Client: The target is the PqqD family protein from Pseudazoarcus pumilus: MSSSGSNRGIAYVFRPDVVATLVEDGAVLLDLDSKYFYSANQGAWQVLMPFETGATFGQIREHCRLLGADEADLVAVDGICEQLLADTLIEPIEGDCPPLSVEGGDWAFPTFEKHREPLQKIMASAFDPSIPLAE

The starting binder is: SSSSESEEELIERMTEYAKRLIEEEGMSPEDLLKEFVKMIRNGAPPEEIVEFYDVMIEIIEEYR

Folding the sequences together gives this model.
């Protein structure tokens, strides 16, 4: 019985403070700690969803490849995984990571976007007249 | 044609809306994130989006 994708390496899971929810054409993540939120299209959701229960980056890559990701897509997949680490959205887990058994959907080039600027600007102007509006 | 609403009135309105979604429509606190995204995509006024976001975070943190 062969594993799908590489089970070697560190498995990760979303940090408990990360809230993810499905929307019509993908997903949205909210980091309760940093207050950033992220939008993901359907392709990016295929990268993110396995971290709800745990996955290695190798397992993520193979999952996306089996759905139809080409080499340019897989570069983007790797970039998303690196961003999840850099923004501390995922954390390592101990123990064996089970094989991915997620049902795939249609593949699309993955887009994953961090959002902060419009909300921060609106909030700064609305709450404290003593705070300078020009920075 | 809108009329001007104070920030306090907006906060109260968004708070009541979020509570109704949970208490009357059975949404979990995390499901409020779905409504937030709907508001953005449907072009809700930016001030409503910002206040709902703040209310949503407080509710999610309170329930976790």
């Amino acid at each position: 019985m062969s594993s799908s994708g590489s089970n070697r390496g560190i498995a990760y899971v979303f940090r408990p403070d990360v809230v993810a929810t499905l929307v019509e054409d993908g997903a949205v993540l909210l980091d309760l700690d940093s207050k950033y939120f992220y939008s993901a299209n359907q392709g990016a959701w295929q990268v993110l969803m396995p971290f709800e229960t745990g996955a290695t980056f190798g397992q993520i890559r193979e999952h996306c490849r089996l759905l139809g990701a080409d080499e340019a897509d897989l570069v983007a997949v790797d970039g998303i995984c690196e961003q999840l680490l850099a923004d501390t959205l995922i954390e390592p887990i101990e123990g064996d990571c089970p094989p991915l058994s997620v049902e795939g959907g249609d593949w699309a080039f993955p887009t994953f976007e961090k959002h902060r600027e419009p909300l921060q600007k609106i909030m700064a102007s609305a709450f404290d007249p003593s705070i300078p509006l020009a920075e | 044609s809108s009329s001007s609403e104070s920030e306090e009135e907006l906060i109260e309105r968004m708070t009541e809306y979020a509570k109704r979604l949970i208490e009357e429509e059975g949404m979990s606190p995390e499901d409020l994130l779905k409504e937030f995204v709907k508001m953005i995509r449907n072009g809700a006024p930016p001030e409503e989006i910002v206040e709902f976001y703040d209310v949503m975070i407080e509710i999610i943190e309170e329930y976790r």

Consultant: All structures and binding effects here are computed predictions, not laboratory measurements.

Client: Should glutamate in place of the binder's Asp54 weaken binding?

Consultant: No, predicted binding is about the same. Neither acid makes steady contact with the target from this spot on helix 3. The starting design remains the running best.

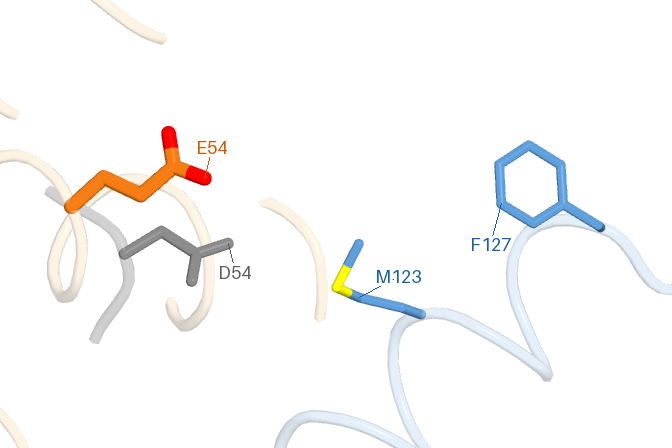
Glutamate in place of Asp54 near target Met123 and Phe127, with the old side chain gray, the new one orange and target residues blue. Only one of the repeated predictions is pictured each time, with dashes for its possible hydrogen bonds; the discussion ignores those that don't recur across predictions.

Client: Is valine in place of Ile57 going to bind worse?

Consultant: No, about equally in the model. On helix 3, isoleucine rests against the target's Leu30 and Lys35. The shorter valine keeps only Lys35, at little apparent cost. We keep isoleucine.

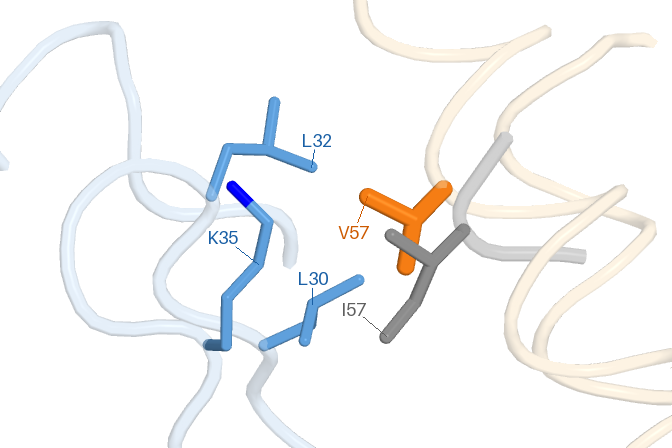
Valine in place of Ile57, with target Leu30, Leu32 and Lys35.

Client: Arginine in place of Ile49: good idea or bad?

Consultant: Bad; predicted binding drops. This helix 3 isoleucine grazes the target's Leu119, and a long, charged side chain may suit that greasy neighbor poorly. The mutant's placement is too uncertain to confirm that.

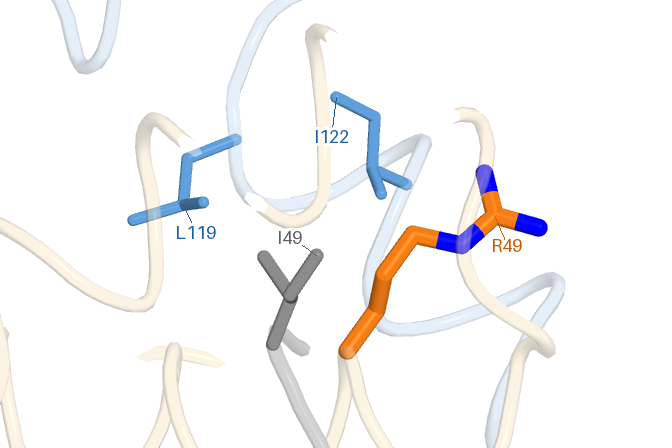
Arginine in place of Ile49, with target Leu119 and Ile122.

Client: Should glutamine in place of Glu7 bind worse than the running best?

Consultant: No, it should bind about the same. Glu7, on helix 1, has no lasting target contact, though the mutant's position on the target is uncertain. We keep glutamate.

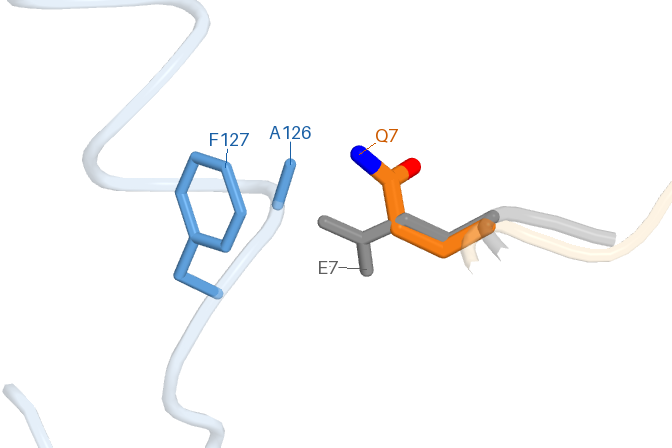
Glutamine in place of Glu7, overlaid on the earlier pose near target Ala126 and Phe127.

Client: Will histidine in place of Tyr53, with valine in place of Ile60, bind worse?

Consultant: Yes, the prediction is worse. On helix 3, Tyr53 lies against the target's Leu30 and hydrogen-bonds to its Lys35 backbone, while Ile60 meets its Leu32. Smaller replacements could loosen both patches, but there is no reliable pose, and either mutation could be responsible.

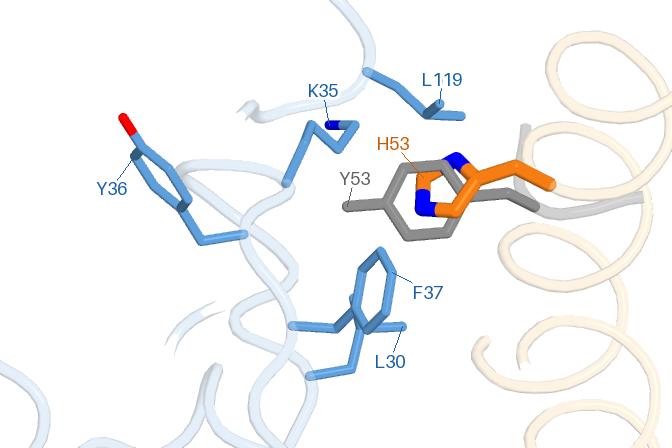
Histidine in place of Tyr53, with target Leu30, Lys35 and Phe37.

Client: Is leucine in place of Glu30, with glutamate in place of Leu33, a good idea?

Consultant: No, modelled binding falls. On helix 2, Glu30 touches the target's Val19, and Leu33 nestles against its Thr21, Val28 and Leu30. Putting a charge on that largely nonpolar patch is a plausible cause, but the mutations come together and the new pose is unclear.

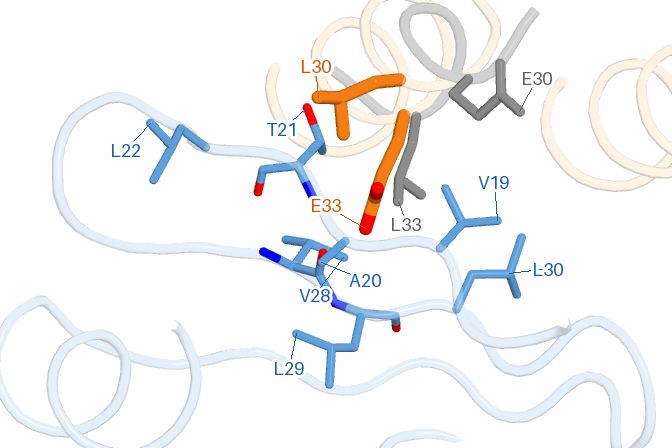
Leucine in place of Glu30 and glutamate in place of Leu33, overlaid on the earlier pose with target Val19, Thr21, Val28 and Leu30.

Client: Should lysine in place of Glu61 weaken binding?

Consultant: No, it should bind far better. This helix 3 position gives up a salt bridge to the target's Lys35. Lysine instead lies along target Leu32 and hydrogen-bonds to its backbone, and binder Ile57 now reaches Leu32 too. That closer fit seems to outweigh the lost charge pair. This becomes the running best.

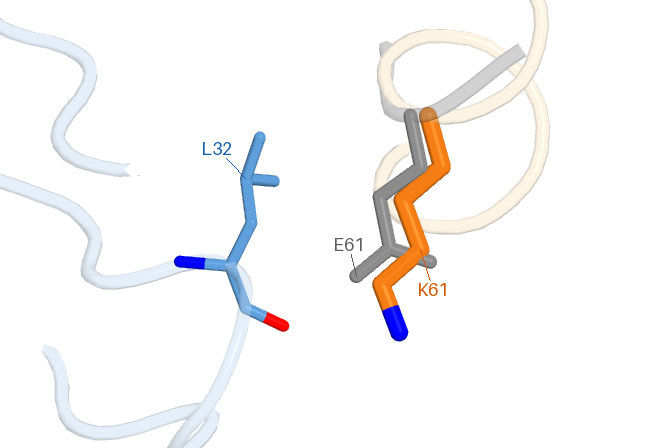
Lysine in place of Glu61 beside target Leu32, with the old binder overlaid on the new pose.

Client: Is asparagine in place of Tyr53 going to bind worse?

Consultant: Yes, worse in the model. Tyrosine now spans the target's Leu30 and Pro118 while bonding to its Lys35 backbone. Asparagine only brushes Leu30, suggesting that the ring's reach and surface matter.

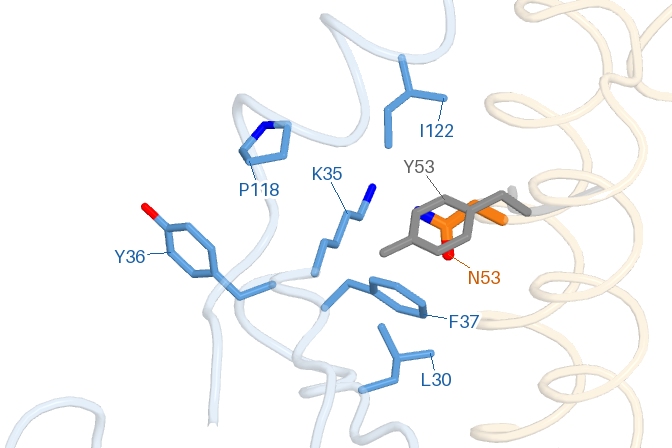
Asparagine in place of Tyr53, with target Leu30, Lys35 and Pro118.

Client: Leucine in place of Lys34, plus phenylalanine in place of Met56: good or bad?

Consultant: Bad; predicted binding drops sharply. On helix 2, leucine only skims the target's Thr21, where lysine was seated. On helix 3, phenylalanine presses on target Leu30, which methionine hardly reached. Some contacts appear elsewhere, but binder Ile57 loses Leu30 and binder Val50 loses target Leu119. The ring may crowd the interface, though neither mutation is isolated.

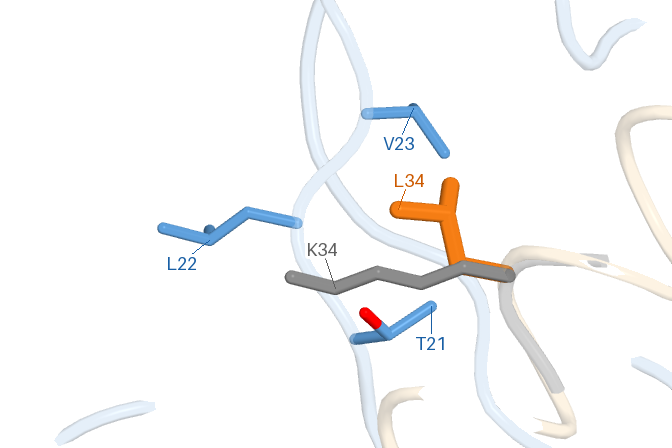
Leucine in place of Lys34, with target Thr21, Leu22 and Val23.

Client: Should tyrosine in place of Arg41 bind worse than the running best?

Consultant: No, expect about the same. Arginine's salt bridge from helix 2 to the target's Asp25 disappears, and tyrosine finds no steady partner, so that bridge looks dispensable. We keep arginine.

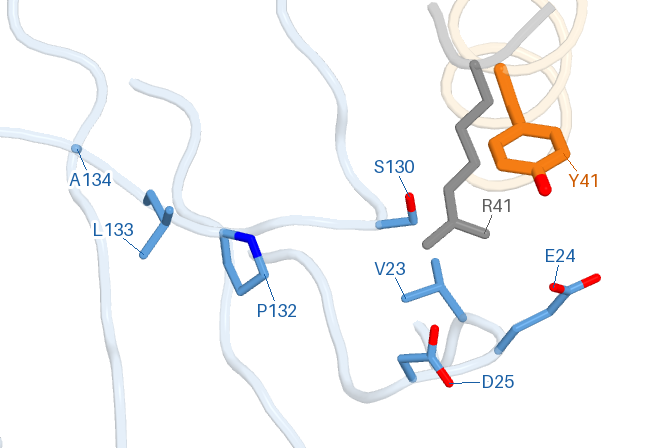
Tyrosine in place of Arg41, with target Val23, Asp25 and Leu133.

Client: Will aspartate in place of Glu47 bind worse?

Consultant: No, it is predicted to bind better. Neither residue holds a target contact from helix 3, and binder Lys61 even loses its hydrogen bond to the target's Leu32 backbone, so the contacts don't explain the gain. This is the new running best.

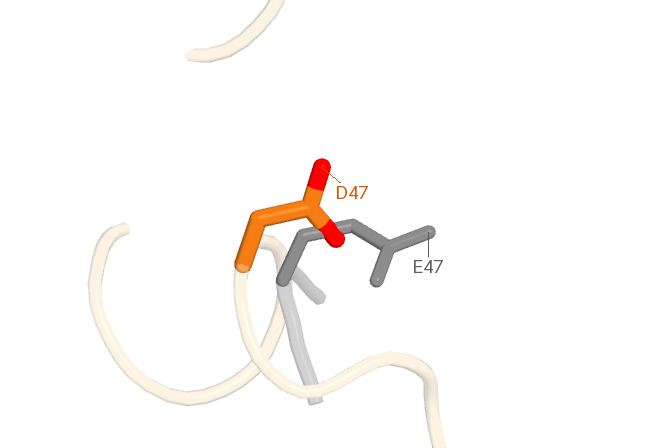
Aspartate in place of Glu47, with no target residue close enough to draw.

Client: Phenylalanine in place of Glu51: good idea or bad?

Consultant: Neither; computed binding holds steady. Like the glutamate, the ring finds no steady target partner from this part of helix 3. We keep glutamate.

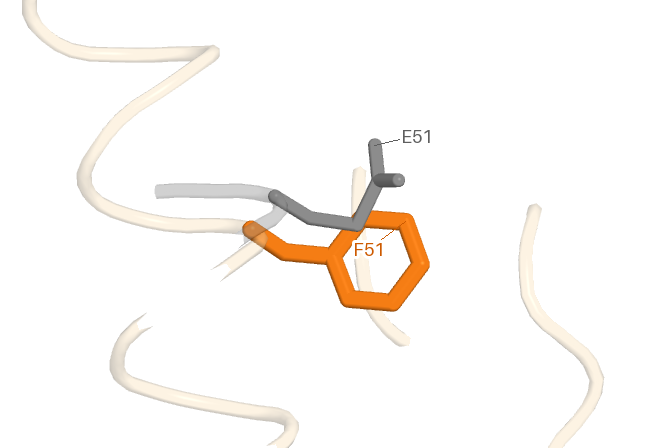
Phenylalanine in place of Glu51, with no target residue close enough to draw.

Client: Should aspartate in place of Tyr53 weaken binding?

Consultant: Yes, it should bind far worse. Tyrosine here contacts the target's Leu30, Lys35, Phe37 and Pro118 and keeps its backbone hydrogen bond. A short, charged side chain probably cannot fill that mostly nonpolar site, though no dependable pose emerges.

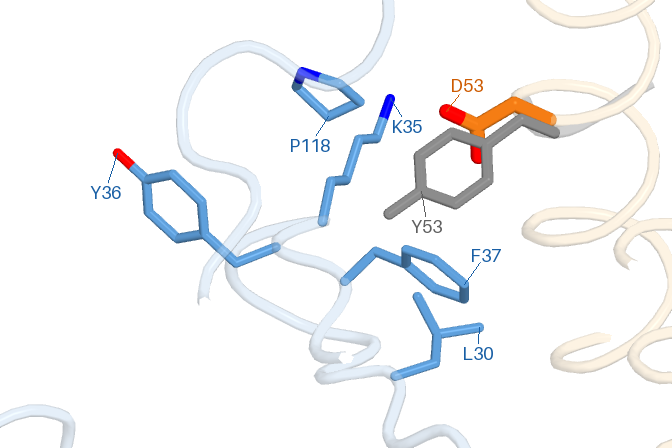
Aspartate in place of Tyr53, overlaid on the earlier pose with target Leu30, Lys35, Phe37 and Pro118.

Client: Is methionine in place of Lys34 going to bind worse?

Consultant: No, about equally in the model. Contact with the target's Thr21 fades, while binder Leu33 gains target Val19 and binder Lys61 recovers its bond to the target's Leu32 backbone. These may balance out. We keep lysine.

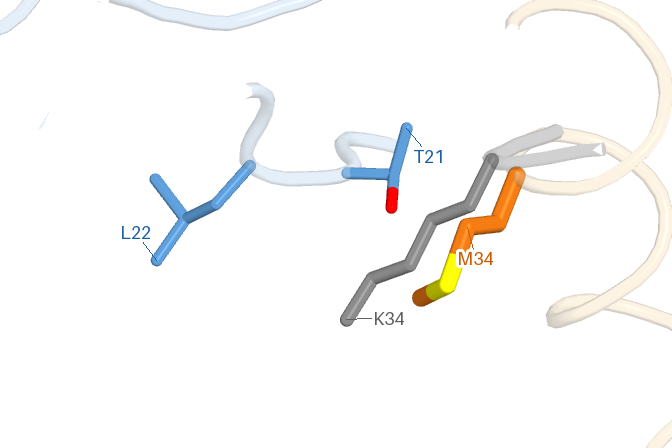
Methionine in place of Lys34, with target Thr21 and Leu22.

Client: Leucine in place of Ser2, with tryptophan in place of Phe36: good or bad?

Consultant: Good; predicted affinity rises. Position 2, in the opening loop, makes no steady target contact either way. On helix 2, tryptophan meets the target's Phe37 and Ile122 as phenylalanine does, perhaps covering them more fully. Binder Leu33 also gains target Val19, and binder Lys34 hydrogen-bonds to the target's Leu22 backbone. Neither mutation can be credited alone, and both enter the running best.

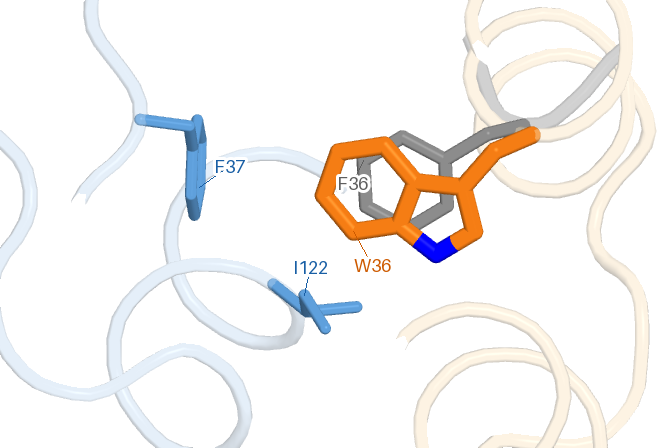
Tryptophan in place of Phe36, with target Phe37 and Ile122.

Client: Should valine in place of Ile60 bind worse than the running best?

Consultant: Yes, far worse by prediction. Valine still touches the target's Leu32, but the binder shifts, and its Tyr53 picks up target Leu119. Isoleucine's extra carbon may help seat helix 3.

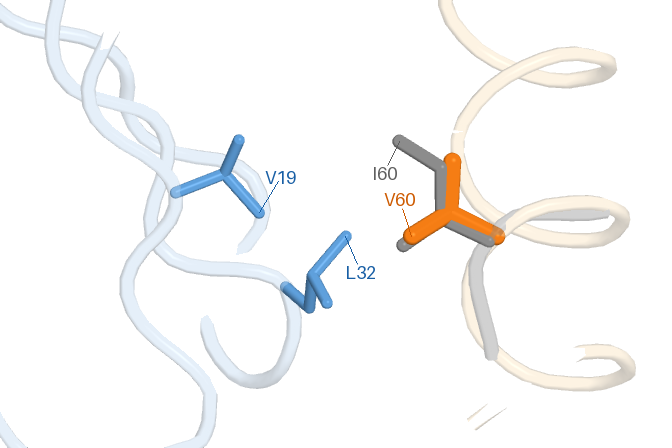
Valine in place of Ile60, with target Val19 and Leu32.

Client: Will tryptophan in place of Glu30, with glutamine in place of Tyr53, bind worse?

Consultant: Yes, modelled binding is worse. Tryptophan keeps glutamate's contact with the target's Val19. Glutamine preserves the bond to the target's Lys35 backbone but loses its Leu30, Phe37 and Pro118. New salt bridges form elsewhere, while binder Leu33 leaves target Val28 and binder Arg64 releases target Pro16 and Leu32. Losing the tyrosine ring is a likely cause, though this pair cannot establish it.

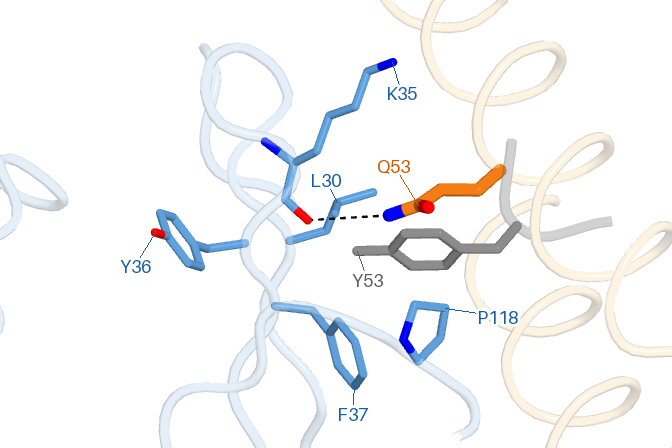
Glutamine in place of Tyr53, with target Leu30, Lys35, Phe37 and Pro118.

Client: Which design is best overall?

Consultant: The one with leucine in place of Ser2, tryptophan in place of Phe36, aspartate in place of Glu47 and lysine in place of Glu61. It has a confidently modelled interface and is predicted to bind far better than the start: SLSSESEEELIERMTEYAKRLIEEEGMSPEDLLKEWVKMIRNGAPPDEIVEFYDVMIEIIKEYR

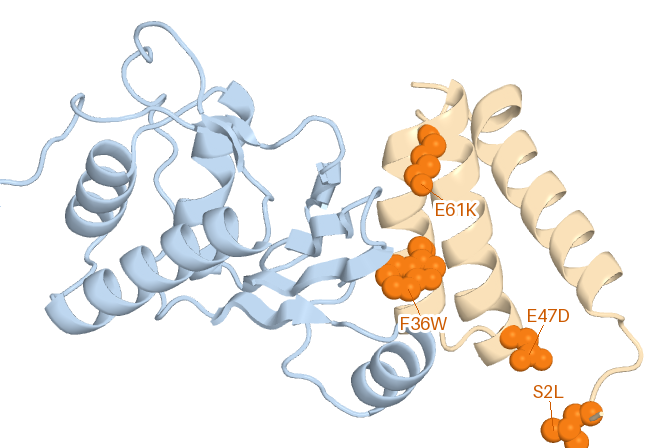
The final complex, with the target pale blue, the binder pale orange and the changed side chains as orange spheres.

Client: What does this target want from a binder?

Consultant: The predictions favor a largely nonpolar face on helices 2 and 3, supported by hydrogen bonds to the target's backbone. Binder Tyr53 is central, with its ring against the target's Leu30, Phe37 and Pro118 and a bond to the Lys35 backbone. Around target Leu32, they favor isoleucine at binder position 60 and lysine over glutamate at 61, joined by binder Ile57 and Arg64.

They also favor keeping the binder's nonpolar Leu33 and Val37 against target Val28, a large aromatic at 36 against target Phe37 and Ile122, and Ile49 and Val50 against target Ile122 and Leu119. Aspartate at 47 is favored for reasons that remain unclear, and the salt bridges tested appear expendable.

The predictions argue against small polar or charged residues at 53, valine at 60 and arginine at 49. Less certainly, because they come only in pairs, they also disfavor an acid at 33 and a bulky ring at 56.